The target is a bacterial DUF4258 domain-containing protein.

Target sequence: MRVLSDHQNRAIRLTDERLAHILDHSEMDGLEPQIEIVLQQPETVCQSNTDLQVQLYYRYYEQTAVGAKWLCVVVKHLADDAFIITAYLTDRIKQGVVLWPNP

Starting minibinder: MPLTPEEQEELRDIVEILWDVLSDEIYEKARRRPNPRLQRIKRRVQRVVREALEAIRNNESVETVEAYIDALYSLKMEVMKIDDDLDDDDQ

This is the structural model for those sequences.
Amino acid sequence: MRVLSDHQNRAIRLTDERLAHILDHSEMDGLEPQIEIVLQQPETVCQSNTDLQVQLYYRYYEQTAVGAKWLCVVVKHLADDAFIITAYLTDRIKQGVVLWPNP
Amino acid sequence: MPLTPEEQEELRDIVEILWDVLSDEIYEKARRRPNPRLQRIKRRVQRVVREALEAIRNNESVETVEAYIDALYSLKMEVMKIDDDLDDDDQ
């Protein structure tokens, strides 16, 4: 297990098991170092519309295995814990409440 | 081995997030340019989500649920590869 930090210096856990599942998807090959970079330097962080404890961290990458895409890292924030649920490439930032940058 | 309550919650969270992002991506692409392939993918997503959630409720193995999650990732890749301007497939 590793403990990462986000742009607000919150501790975010990532288990080896979760990381292995994320990287088992071939389009995610070579993106392991980018997971922490997305947390530390997101272009946008949004609150999930379906789970208020879930925040979506986004950073844009011009060159992935599937072209230019957003990398989304999905984090669940509880009162005394935060951890990565999953990560995936996506065409767009999902509409919702923007948490970062603060307006 | 049966799922613990913590494993059930974690796996359900993953399935629900993938379902939400897939639904959003399919809706947005279909709204801009209707595509029968997107409708077929949508039905496959709904089936896989239903089966994944049932597997979690029935305490099936982590491996079984992760296989459904992998199928959702594959469907997400199919959606991302549909080019609105170049995809002329209908059925």

All structures and binding effects here come from computer prediction, not measurement.

## Candidate 1

Grafting E28->D, Y73->R and K76->M onto the starting binder leaves its predicted grip about the same. D28 adds a salt bridge to target R92. R73 trades tyrosine's hydrogen bond with target T86 for bonds to H25 and the backbone of H21 and I22, while M76 gives up a bond to the target's L89 backbone. Gains and losses may cancel, and the starting design remains the running best.

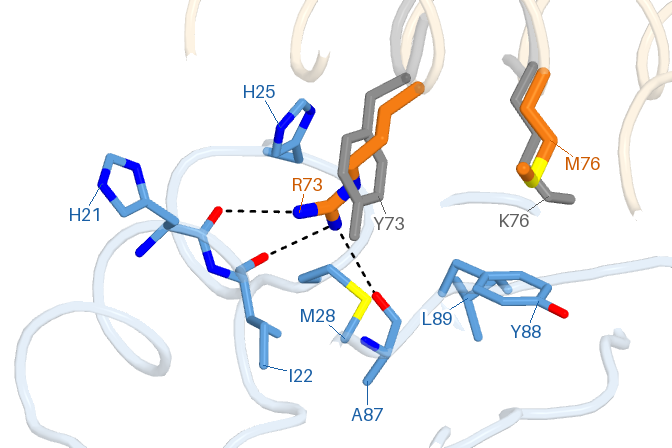
Y73->R and K76->M near target H21, I22, H25 and L89, with old side chains gray, new ones orange and target residues blue. Only one of the repeated predictions is pictured each time, with dashes for its possible hydrogen bonds; the text follows the consensus of the predictions, so the two can differ.

## Candidate 2

With E25->R, K29->R and D70->N, predicted binding goes down sharply. Binder positions 25 and 29 lose a hydrogen bond to target T90 and a salt bridge to D91, respectively, and N70 bonds to target H21 instead of H25. The whole binder also shifts, so no single substitution can be blamed.

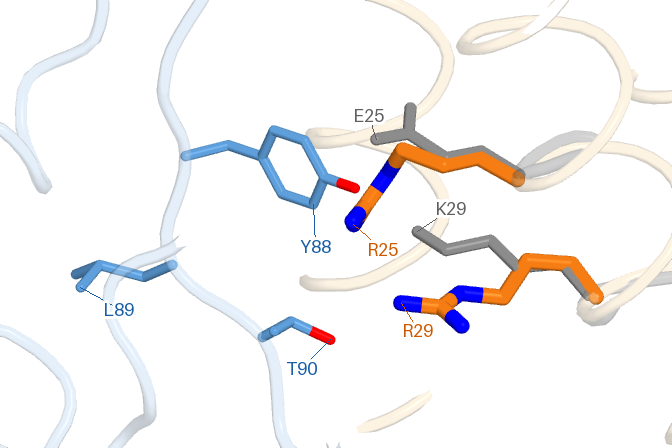
E25->R and K29->R near target Y88, L89 and T90, with the old binder laid onto the new pose.

## Candidate 3

Here is the prediction for E66->D: binding is down. Glutamate forms a salt bridge with target R18 and rests against H21. The shorter aspartate keeps only a hydrogen bond to H21 and sits near target E17, where like charges probably repel.

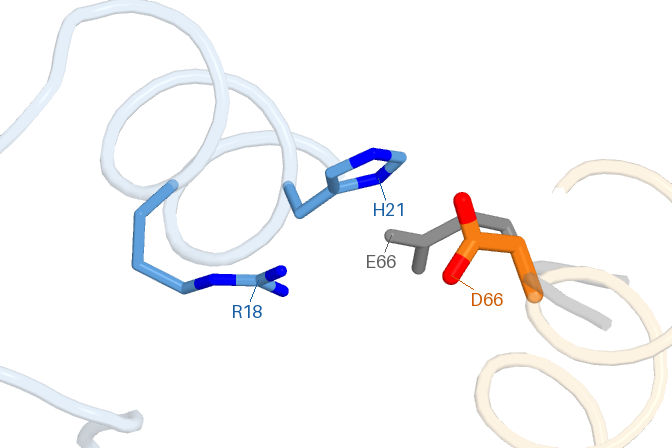
E66->D beside target R18 and H21.

## Candidate 4

Following E25->Q, the binder is expected to hold the target less tightly. Glutamine preserves the hydrogen bond to target T90, so the contacts don't explain the drop. Since the two side chains are similar in shape, the negative charge may matter.

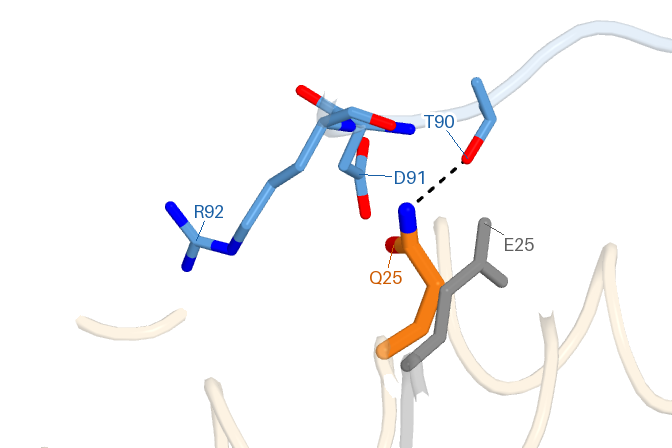
E25->Q beside target T90, D91 and R92.

## Candidate 5

The variant with I17->T, E25->S and K76->R is predicted to bind less tightly than the running best. The binder settles differently, with T17 touching target V54 and I85 instead of V74. R76 takes up a hydrogen bond to target T90, but S25 loses its own, perhaps because serine is too short.

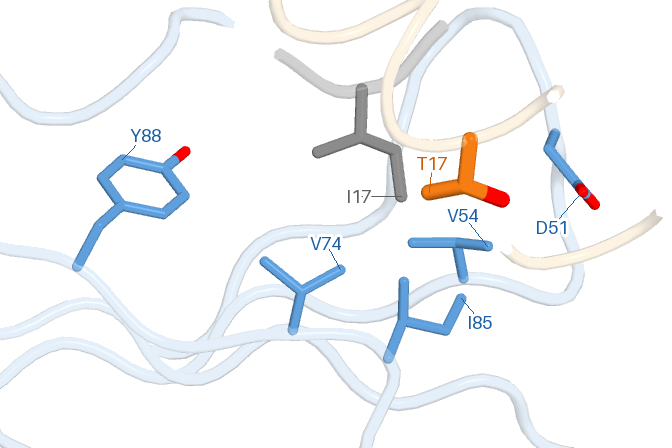
I17->T among target V54, V74, I85 and Y88.

## Candidate 6

With E66->N, the modelled grip is about the same, and the substitution is not kept. Asparagine still lies against target H21 but has no salt bridge to R18. That bridge therefore looks dispensable, which points to repulsion as aspartate's likelier problem in candidate 3.

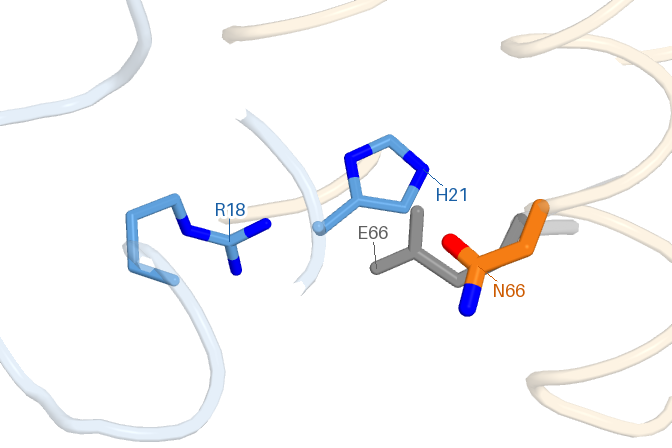
E66->N beside target R18 and H21.

## Candidate 7

Grafting M77->G onto the running best loosens its predicted grip. Methionine lies against target E27 and V66, and glycine has no side chain to fill that space. Its flexibility may also unsettle the binder's third helix.

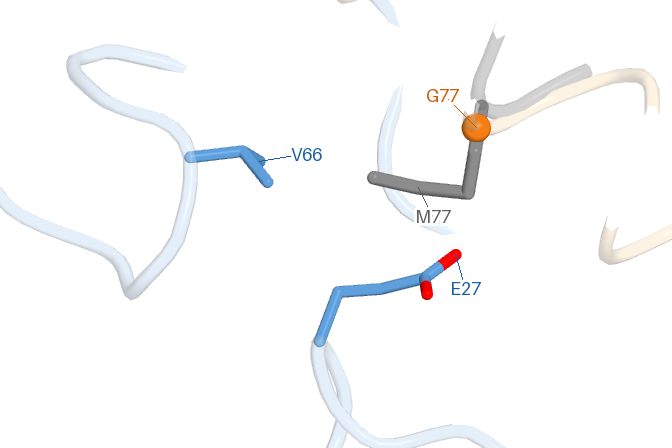
M77->G opposite target E27 and V66.

## Candidate 8

What happens with E10->D, E25->T and Y73->T is that computed binding falls steeply. The binder shifts, and D10 pairs with target K76 instead of R18. T25 loses the hydrogen bond to target T90, while T73 still touches target H25 but no longer bonds to T86 or the A87 backbone. All three side chains are shorter, so lost reach is a plausible cause.

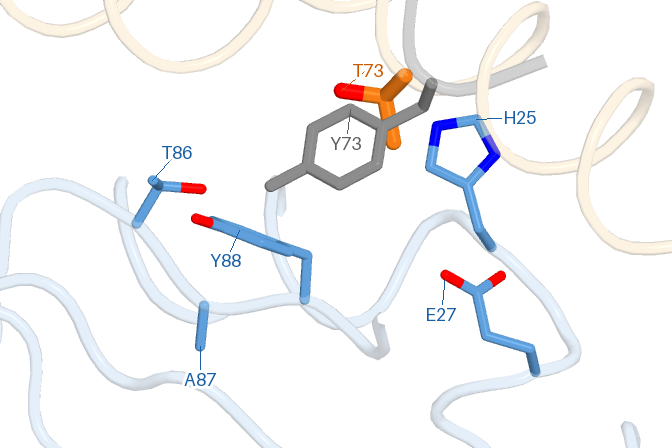
Y73->T near target H25, T86 and A87.

## Candidate 9

The call for L11->F, E25->L and Y73->R is that predicted binding is far down. Binder L11 only grazes target R18, and F11 finds no lasting partner. R73 hydrogen-bonds to target H25, T86 and the I22 backbone, though binder D70 loses its bond to H25. L25 puts a greasy side chain against target D91 and cannot bond to T90, a likely liability given candidate 4.

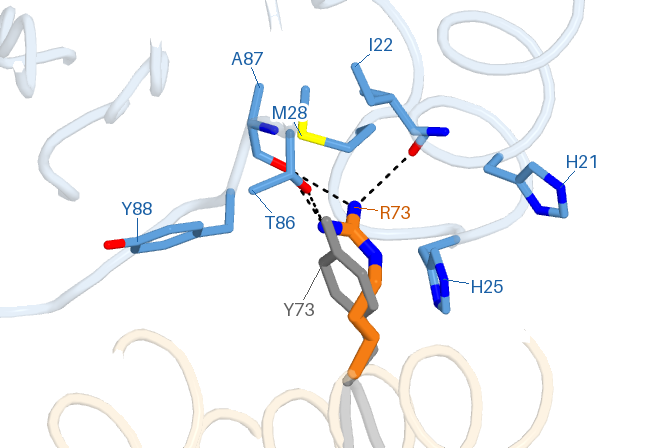
Y73->R near target I22, H25 and T86.

## Candidate 10

Following L18->R, the binder is expected to bind far less tightly. Leucine just brushes target Y88, and with arginine the complex cannot be modelled reliably, leaving no new contacts to interpret. A long, charged side chain may simply not fit here.

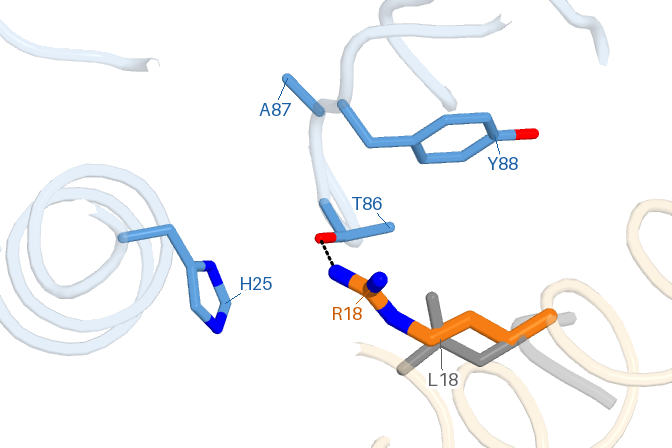
L18->R with target H25, T86, A87 and Y88.

## Candidate 11

The variant with Y73->R alone is predicted to bind more tightly and becomes the running best. Tyrosine hydrogen-bonds to T86 and A87 on a target strand. Arginine instead bonds to target H25 and the backbone of helix residues H21 and I22, while lying against I22 and H25. Its several hydrogen-bond donors probably suit those backbone oxygens. The accompanying substitutions in candidates 1 and 9 apparently mask this benefit.

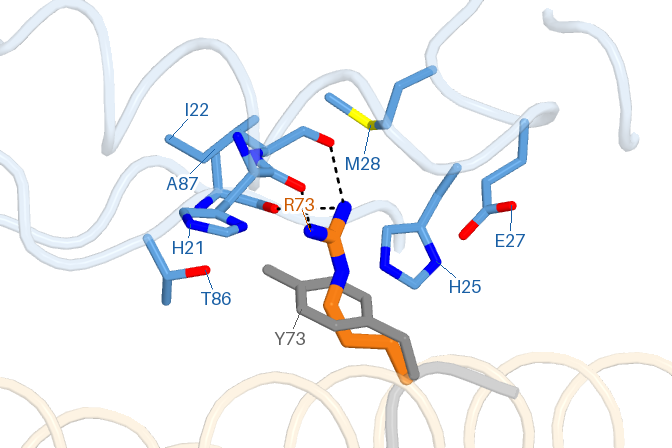
Y73->R among target H21, I22, H25, T86 and A87.

## Candidate 12

With E9->D, E28->K and E66->D, the modelled grip is much worse than the running best's. D9 loses the salt bridge to target K76, and K28 brings a positive charge up to target R92, which loses its bridge to binder D24. D66 keeps its bridge to target R18 this time but again sits near E17. The like-charge pairs are plausible culprits.

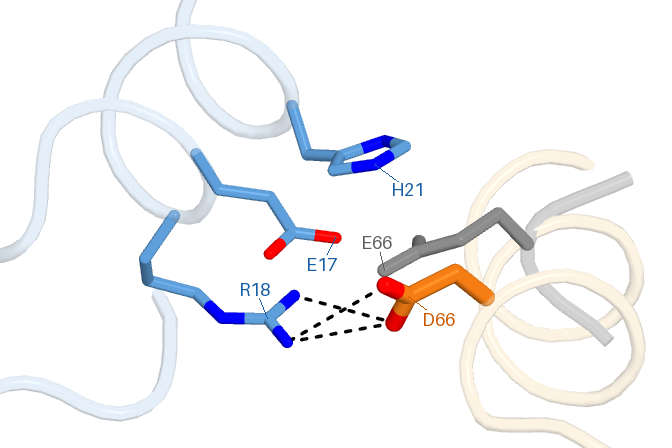
E66->D near target E17, R18 and H21.

## Candidate 13

Grafting D13->S, E28->R and K76->E onto the running best greatly loosens its predicted grip. S13 makes a hydrogen bond to target K76 in place of a salt bridge, and R28 again confronts target R92 with a positive charge. The binder's own K76 bonds to target T90 and the L89 backbone, but glutamate, which normally cannot donate such bonds, only skims that strand.

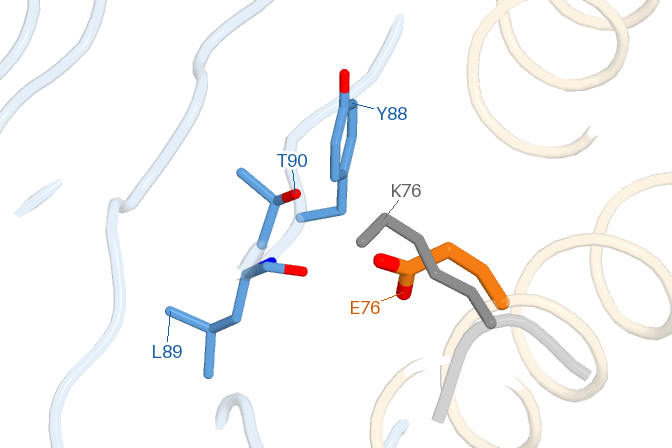
Binder K76->E beside target Y88, L89 and T90.

## Candidate 14

What happens with L18->H, M77->L and M80->F is that predicted binding goes up, and all three join R73 in the running best. H18 stays against target Y88 and adds a hydrogen bond to T86. L77 keeps contact with target E27 but lets go of V66, while the broad ring of F80 picks up target V66 and K69 alongside L89, T90 and D91. The new bond and wider packing could both help, though their effects can't be separated.

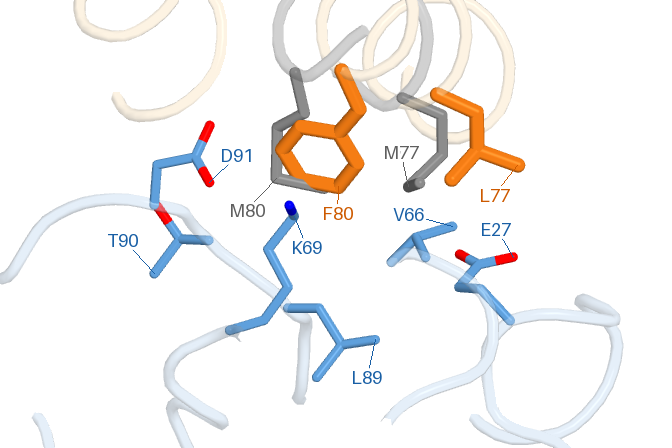
M80->F and M77->L against target E27, V66, K69, L89, T90 and D91.

## Candidate 15

Here is the prediction for E9->D, D13->S and E25->N: binding is down. Binder positions 9 and 13 both lose their salt bridges to target K76. N25 keeps the hydrogen bonds to target T90 and the D91 backbone but, like glutamine earlier, lacks the charge. Either loss could contribute.

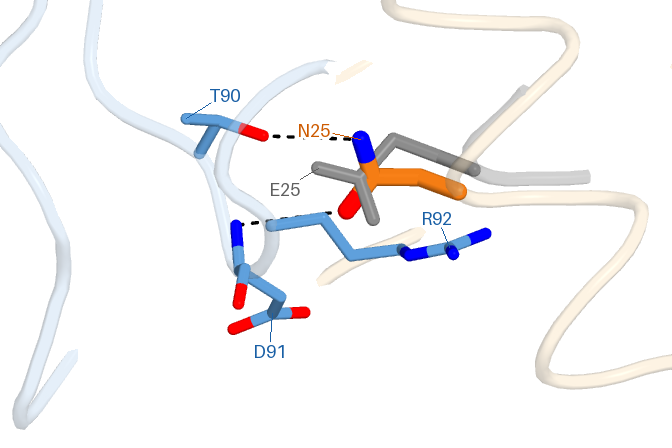
E25->N beside target T90, D91 and R92.

## Candidate 16

Following E9->D alone, the binder is expected to bind about as tightly as the running best, which stays unchanged. The shorter side chain drops its salt bridge to target K76, perhaps harmlessly because binder D13 still pairs with that lysine. This suggests that candidate 15's decline involves its other substitutions.

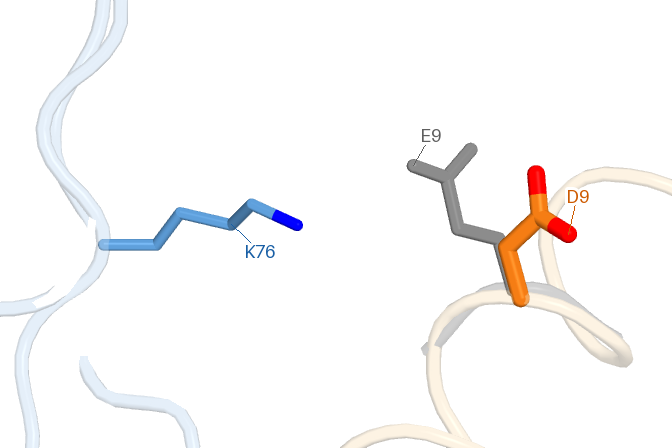
E9->D near target K76.

## What this target wants

The overall best design carries L18->H, Y73->R, M77->L and M80->F, and is predicted to bind far better than the starting one.

Final sequence: MPLTPEEQEELRDIVEIHWDVLSDEIYEKARRRPNPRLQRIKRRVQRVVREALEAIRNNESVETVEAYIDALRSLKLEVFKIDDDLDDDDQ

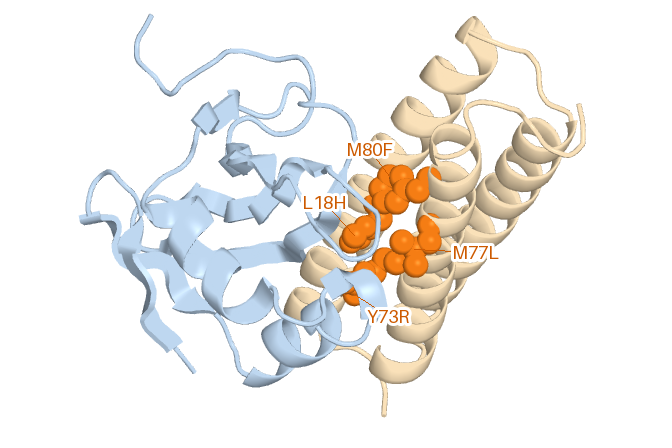
The final complex, with the target pale blue, the binder pale orange and side chains that differ from the start as orange spheres.

On the binder's first helix, the predictions favor a hydrophobic middle flanked by acids. I14, I17 and V21 cover target V74, I85 and Y88, with H18 bonding to target T86. Binder E10, D13 and D20 pair with target R18, K76 and K94, respectively, and binder D24 and E28 with target R92. Glutamate looks preferable at position 25, facing target T90: every candidate that replaces it fares worse, though only glutamine is tested alone.

On the third helix, the predictions favor arginine at 73 to bond with the target's helix backbone. The best design also keeps lysine at 76 to reach the target's L89 backbone, and has substantial hydrophobic side chains at 77 and 80. There is some latitude at position 66, which tolerates asparagine, as the first helix's position 9 tolerates aspartate.

The predictions argue against arginine at binder position 18, aspartate at 66 and glycine at 77. On the weaker evidence of combined substitutions, they also disfavor a positive charge at 28, a short side chain at 73 and an acid at 76.